# Side-chain replacements in a minibinder against a Cyclobacteriaceae four helix bundle protein

A phenylalanine near the target's C-terminus lies at the centre of the binding site, where residues from the binder's first and second helices converge on it. The target is a four helix bundle protein from Cyclobacteriaceae, and the binder is a helical minibinder of 91 residues. All structures and effects on binding described here are computed, not measured.

Target sequence: MKNIIVEKTFEFSIKILDSYFYLQSKHHYKLAEQIVKSGTSIGANVVEAQVAQSLKDFISKLEIASKEARETDYWLSLFDREELLQPFEGYCFLKSEIGEIIKILNSIIISFKRKLKTH

Starting binder sequence: GLSEEERAKLREENFKIIIEILKDLQKDFREARDKYGASSKEKRKEVRDDYKLRLAAYYSAKLMAGPSTSENAKEIEKLVKEILKEIEEFQ

Folding the sequences together gives this model.
């Protein structure tokens, strides 16, 4: 069976890199920097969670990934404009996928934190 | 970093938590199934898709902890199969 959060965040990061180059081609350099930094940090922190040294560290890395995912979702919503990402072929994928990534991360984080409080 | 013994202990601790989460998910799904059993086809699909995503999320957490043939790992596999079957039977 697949590690869907690792796979989804990696695929998302690849498309985020495509969006970065697209925005650069339209001379939106600083906006491109914002979304690429937050958008690729999601998967990086999921990878860090895989080598966590404690359950606390595992949750902490996923919490960072979730914060970066919420920031990225904000940028994607803001960039839903004709002059920004609206015409980008990957935009609908990014917008849909970030919602799923946030749901997955939050499901893990909330459930683990609840159980650690009772144990 | 952690020694292999320490990694295995952490992994088993993680698995015990996931087992508790999966049992809660199974209970929550059965309640949702009863609540939405007479709802529209579209709503029932929405419920199935939501619980499948949550199930897949918890299985990802198991995989992130690493491979294992422990009794806890076997229990997780058993629970995942049971829950998925129950979700797919909710048409």
């Amino acid at each position: 069976m697949k590690n869907i959060i690792v796979e989804k965040t990696f695929e998302f990061s690849i498309k985020i890199l495509d969006s970065y180059f697209y925005l650069q081609s339209k001379h939106h350099y600083k906006l491109a920097e914002q979304i690429v930094k937050s958008g690729t940090s999601i998967g990086a922190n999921v990878v860090e969670a895989q080598v966590a040294q404690s359950l606390k560290d595992f949750i902490s890395k996923l919490e960072i990934a979730s914060k970066e995912a919420r920031e990225t979702d904000y940028w994607l919503s803001l960039f839903d404009r004709e002059e920004l990402l609206q015409p980008f072929e990957g935009y609908c994928f990014l917008k849909s996928e970030i919602g799923e990534i946030i749901k997955i991360l939050n499901s893990i984080i909330i459930s683990f934190k609840r159980k650690l409080k009772t144990h | 970093g952690l020694s292999e013994e320490e990694r295995a202990k952490l992994r088993e601790e993680n698995f015990k938590i996931i087992i508790e989460i999966l049992k809660d998910l199974q209970k929550d799904f059965r309640e949702a199934r009863d609540k939405y059993g007479a709802s529209s086809k579209e709503k029932r699909k929405e419920v199935r898709d939501d619980y499948k995503l949550r199930l897949a999320a918890y299985y990802s957490a198991k995989l992130m902890a690493g491979p294992s043939t422990s009794e806890n790992a076997k229990e997780i596999e058993k629970l995942v199969k049971e829950i998925l079957k129950e979700i797919e039977e909710f048409q």

Binder helix 1 runs past this phenylalanine, F112, and touches target L55 and K115. Helix 2 covers target I104, I108, F58 and the N-terminal residues. Each variant is compared with the parent sequence, meaning the best design up to that point, and all replacements are in the binder.

## A61->Y/M64->Y

In helix 2, A61 rests against target I108 and F112, and M64 lies among target I5, Q50 and F58. Making both tyrosine brings a large predicted loss. No reliable binding mode emerges, which suggests that one or both rings are too bulky to fit.

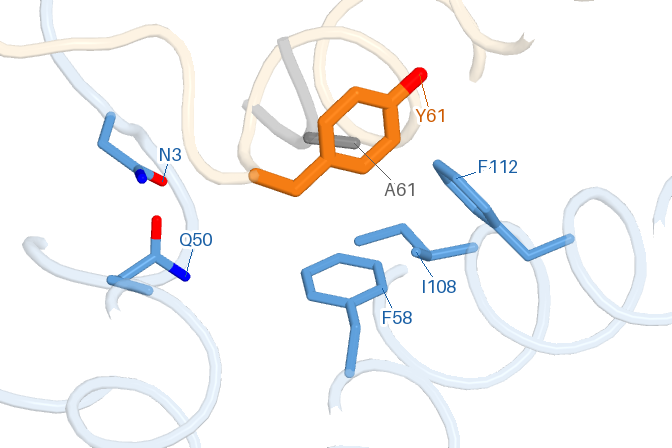
A61->Y near target F58, I108 and F112, with the old side chain in gray, the new one in orange and target residues in blue. In every panel, a dashed line is a polar contact in that particular model; a bond that most other predictions lack is treated as absent in the text.

## A56->E/E89->A

A56 in helix 2 touches target I4, whereas E89 in helix 3 has no lasting contact with the target. This variant is predicted to bind far better and becomes the parent sequence. E56 reaches target M1 as well as I4, while A89 stays out of the interface. A longer side chain at 56 may cover the target's N-terminal segment more fully, although neither replacement is tested alone.

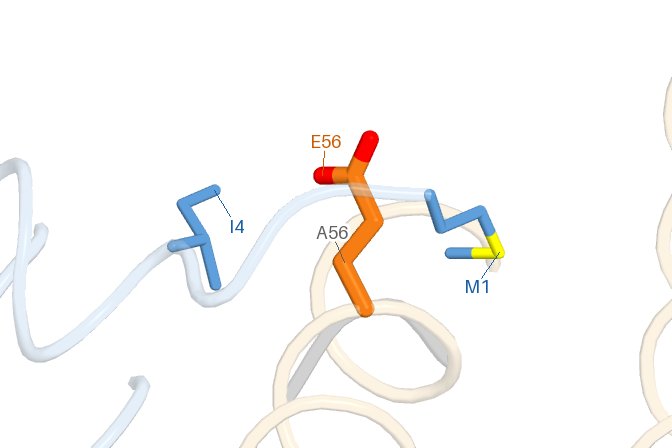
A56->E beside target M1 and I4.

## L10->K/M64->N

L10 in helix 1 lies along target Q53, S54 and L55, and M64 meets target I5, Q50 and F58. The pair of replacements is predicted to be severely damaging. The binder shifts, K10 disengages, and N64 loses I5 while hydrogen bonding to the backbone of target A49 and V51. These polar contacts apparently cannot make up for the lost hydrophobic packing.

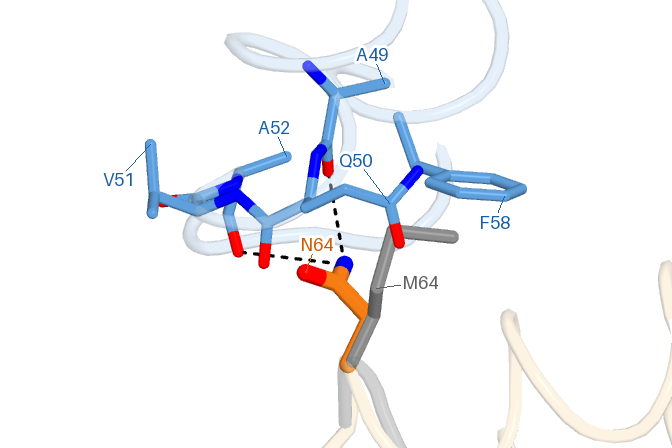
M64->N near target A49, Q50, V51 and F58, with the old binder superposed on the new pose.

## E13->R/R54->P

E13 in helix 1 only grazes target L55, and R54 in helix 2 is just as peripheral to target S107. The variant is expected to be a much weaker binder and cannot be placed on the target with confidence. Proline lacks the amide hydrogen that a helix needs, so distortion of helix 2 is a plausible cause, though the charge reversal at 13 may contribute.

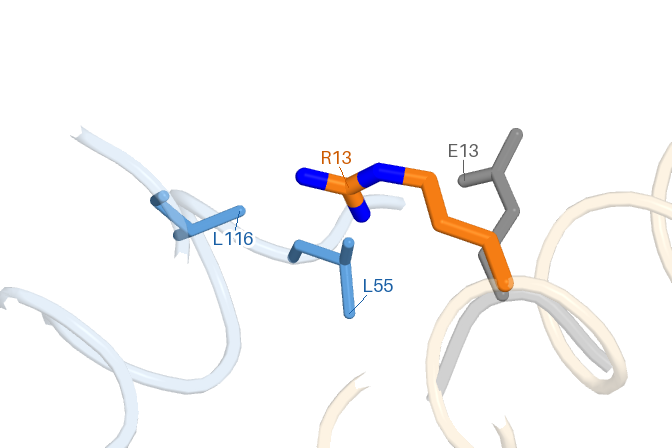
E13->R near target L55 and L116, with the variant superposed on the parent's pose.

## L63->E/V80->K

L63 in helix 2 leans on target K2 and N3, and V80 in helix 3 brushes target M1. Introducing charges at both sites gives a large predicted loss. E63 retains only N3, K80 has no stable partner, and binder E56 loses M1. Nonpolar side chains here probably help seat the target's N-terminus.

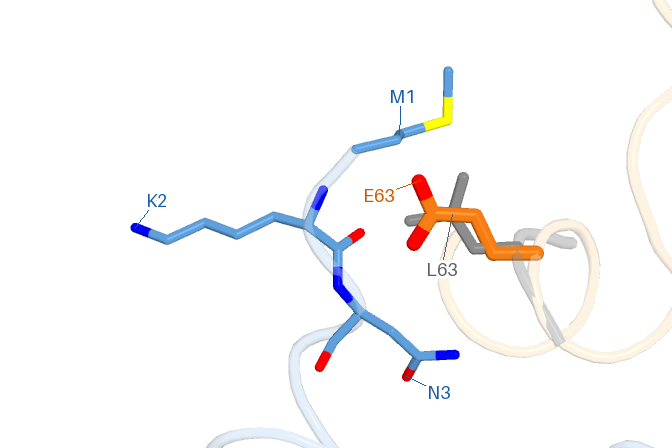
L63->E alongside target M1, K2 and N3.

## L2->Y/A61->Q

L2, in the binder's opening loop, contacts target Q53, while A61 faces target I108 and F112. The resulting design is predicted to bind far worse. Y2 keeps Q53, but Q61 exchanges I108 for target F58, and helix 1 loses contacts with target L55 and L116. Glutamine may be too large for this close, nonpolar approach, although a role for Y2 cannot be excluded.

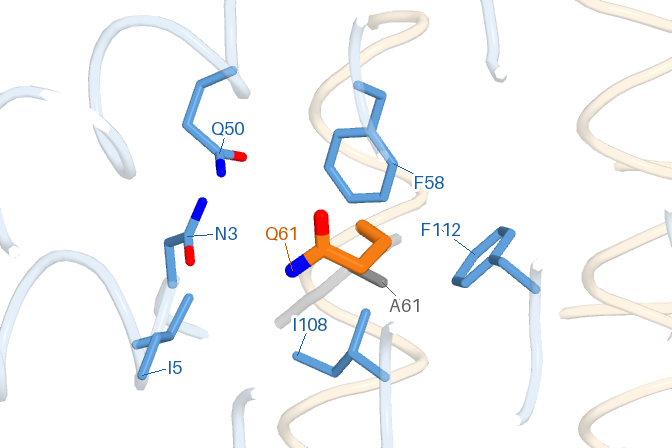
A61->Q among target F58, I108 and F112.

## A61->W

Tryptophan replaces the alanine that sits against target I108 and F112, with no other change. This is predicted to be highly damaging, and the model finds no convincing arrangement of the complex. The effect belongs to position 61 alone, where a space that suits a methyl group probably cannot hold an indole.

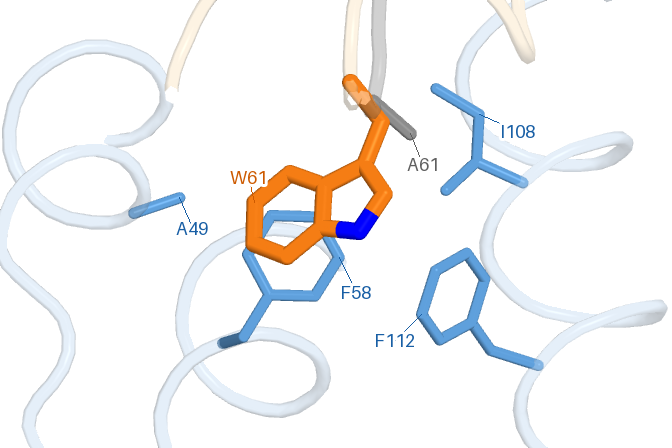
A61->W near target A49, F58, I108 and F112, with the variant overlaid on the parent's pose.

## N14->M

In the parent sequence, N14 of helix 1 touches target L55. Methionine yields a clear predicted gain, and the replacement is carried forward. M14 contacts target F58 instead, while binder I17 loses target L116 and binder S60 packs less closely with target N3. A flexible, nonpolar side chain probably suits this hydrophobic patch better than an amide, which is costly to remove from water.

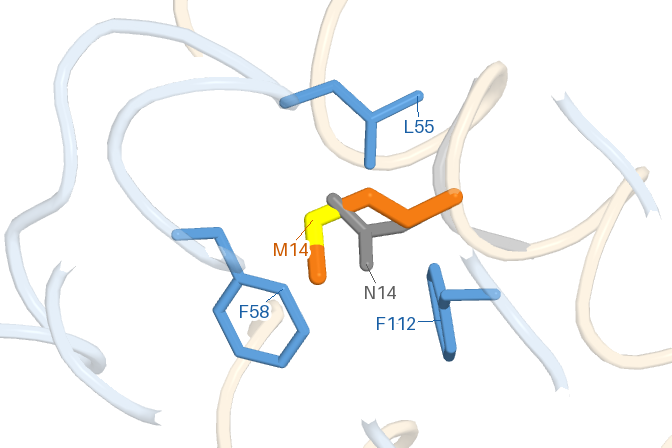
N14->M with target L55, F58 and F112.

## L10->N/M64->Y

L10 spans target Q53 to L55, and M64 is lodged between target I5, Q50 and F58. With asparagine and tyrosine in their places, the design is expected to be a far weaker binder. N10 hydrogen bonds to the Q53 backbone but leaves L55, and Y64 keeps only Q50. Both positions thus give up their hydrophobic partners, a likely source of the loss.

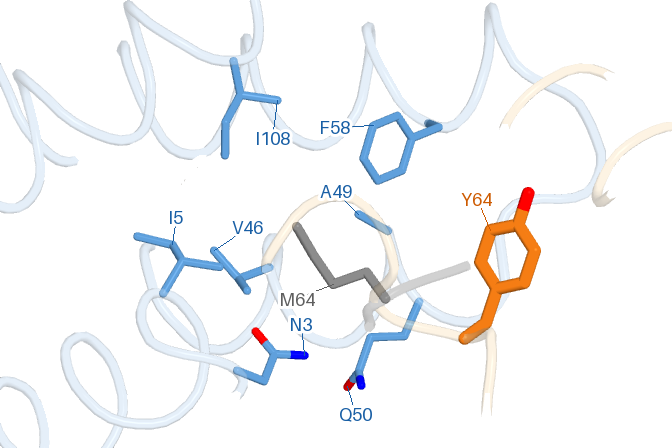
M64->Y near target I5, Q50 and F58.

## M14->W/A61->M

M14 meets target F58, close to where A61 meets target I108 and F112. Enlarging both side chains produces a large predicted loss. Each keeps its partners, with W14 adding target L55 and M61 adding F58, but helix 2 loses packing against target K103 and S107. The extra bulk may disturb how that helix is seated, despite the local gain in contacts.

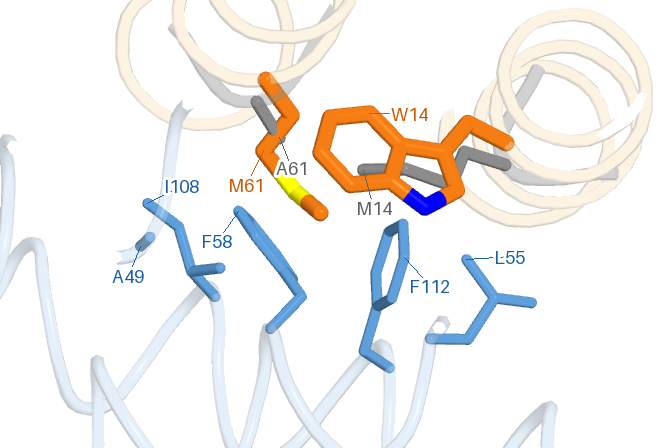
A61->M and M14->W amid target L55, F58, I108 and F112.

## E20->W/M64->H

E20 in helix 1 lies against target K115 and hydrogen bonds to target H119, while M64 contacts target I5, Q50 and F58. This variant is predicted to bind much worse. W20 touches the same residues without the hydrogen bond. H64 loses I5 and forms hydrogen bonds to target N3 and the V46 backbone. The cost could come from removing an acid beside a lysine, from weaker nonpolar packing at 64, or from both.

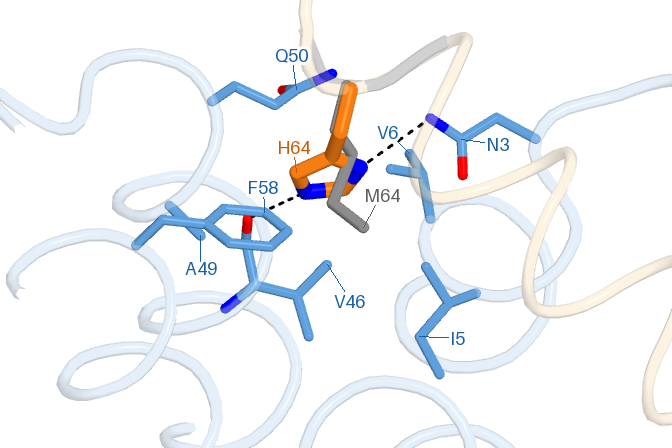
M64->H with target N3, I5, V46, Q50 and F58.

## R7->M/A57->E

R7 in helix 1 donates a hydrogen bond to the backbone of target A52, and A57 in helix 2 nestles against target I104 and I108. Together, the replacements are predicted to be strongly damaging. M7 makes no persistent contact. E57 hydrogen bonds to target S107 but leaves I108, and binder L53 parts from target K103 and I104. A carboxylate probably fits poorly between the isoleucines, and the lost arginine bond may also matter.

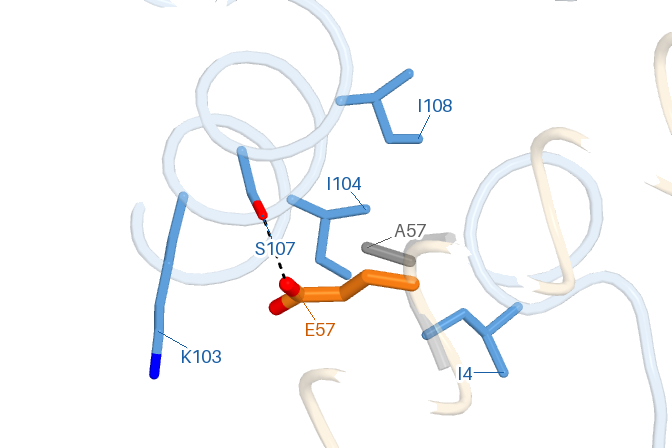
A57->E near target K103, I104, S107 and I108.

## L10->Q/M64->T

L10 covers target Q53, S54 and L55, and M64 links target I5 with Q50 and F58. A large predicted loss follows their replacement. Q10 hydrogen bonds to the Q53 and S54 backbone and T64 to target N3, but they no longer reach L55 and I5, respectively. Again, hydrogen bonds seem a poor exchange for nonpolar contact.

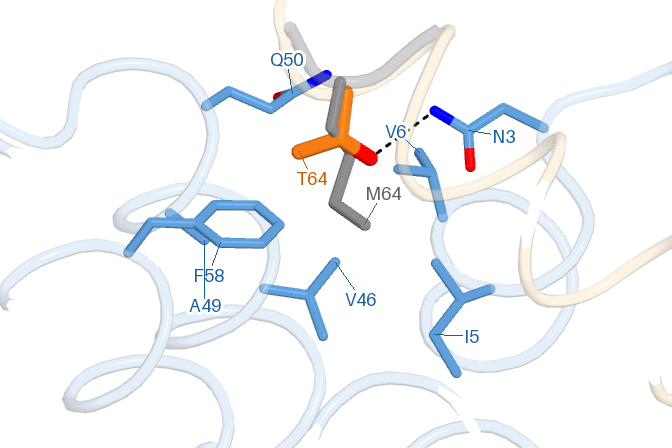
M64->T beside target N3, I5, Q50 and F58.

## Q26->R/E56->Q

Q26 in helix 1 has no regular contact with the target, and E56 touches target M1 and I4. The replacements are predicted to be tolerated, with essentially no change, and the parent sequence is retained. R26 remains unengaged and Q56 keeps I4, though both Q56 and binder L55 lose M1. This suggests that neither the negative charge at 56 nor its contact with M1 is essential.

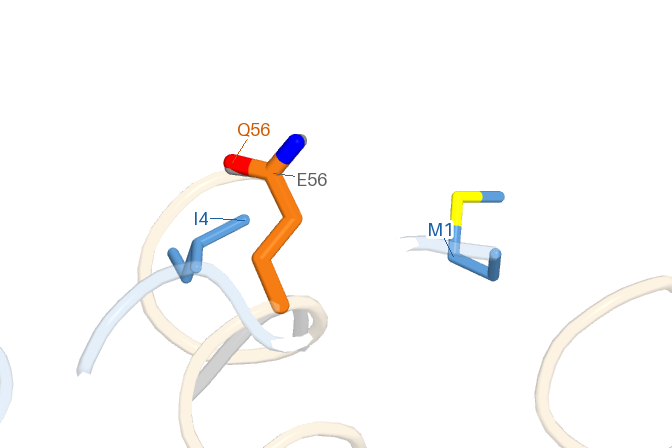
E56->Q next to target M1 and I4.

## I17->D/S60->V

I17 in helix 1 contacts target L55, F112 and K115. S60 in helix 2 hydrogen bonds to target N3 and the backbone of I4 and I5. The variant is expected to be a much weaker binder, and its position on the target is unresolved. Aspartate brings charge to a hydrophobic surface and valine removes a bonding hydroxyl, so either could be responsible.

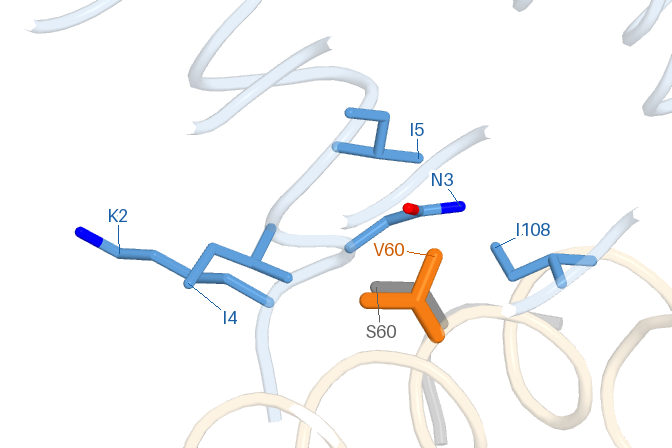
S60->V near target N3, I4 and I5, with the variant placed in the parent's pose.

## E20->Y/A61->F

E20 pairs with target K115 and H119, and A61 abuts target I108 and F112. With aromatic rings at both positions, the design is predicted to bind far worse. Y20 loses H119. F61 adds target F58, but binder I18, I21 and L53 lose target F112, K115 and K103, respectively. The ring at 61 may prop the helices away from the target, although its effect is not separated from that of Y20.

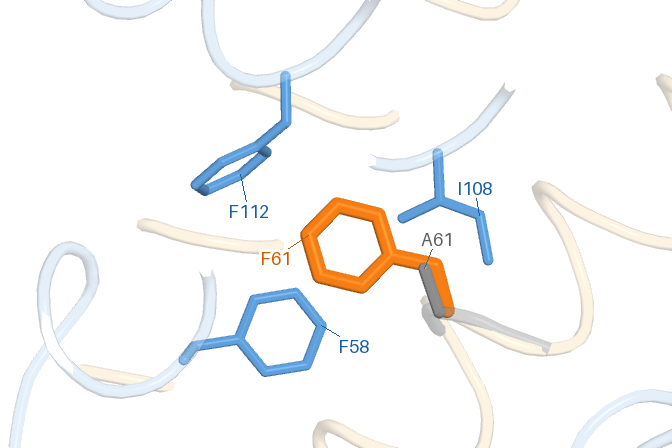
A61->F against target F58, I108 and F112.

## N14->M/A56->E/E89->A and the preferences of the site

The best design carries these three replacements. Its interface is modelled with confidence, and it is predicted to bind far better than the starting design.

Final binder sequence: GLSEEERAKLREEMFKIIIEILKDLQKDFREARDKYGASSKEKRKEVRDDYKLRLEAYYSAKLMAGPSTSENAKEIEKLVKEILKEIEAFQ

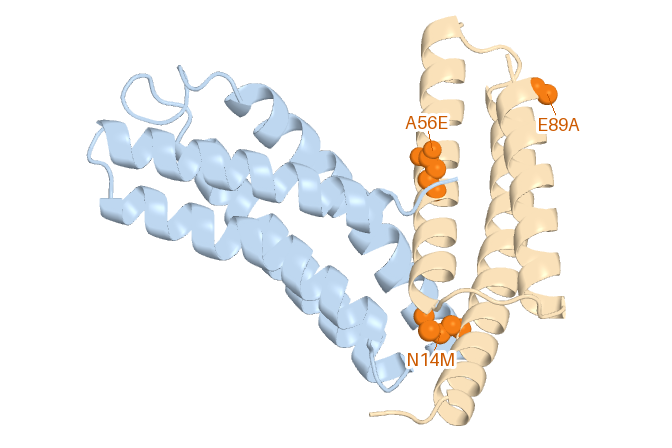
The whole final complex, with the target in pale blue, the binder in pale orange and side chains that differ from the start as orange spheres.

The predictions favor a nonpolar face on helix 1, with binder L10, M14, I17, I18 and I21 covering target L55, F58 and F112. Methionine at 14 is the only replacement predicted to be advantageous in isolation. On helix 2 they favor alanine at 57 and 61, where target I104, I108 and F112 come close, and methionine at 64 to span target I5 and F58. Glutamate or glutamine appears suitable at 56, over target I4, as does leucine at 63.

The favored design also keeps specific polar contacts: binder R7 with the target A52 backbone, S60 with the target's N-terminal segment, E20 with target H119, and D24 in a salt bridge with target K115. Although most of the evidence comes from paired replacements, the predictions argue against added bulk at 61, polar residues at 10, polar or aromatic residues at 64, acids at 17, 57 or 63, loss of the hydroxyl at 60, and proline within helix 2.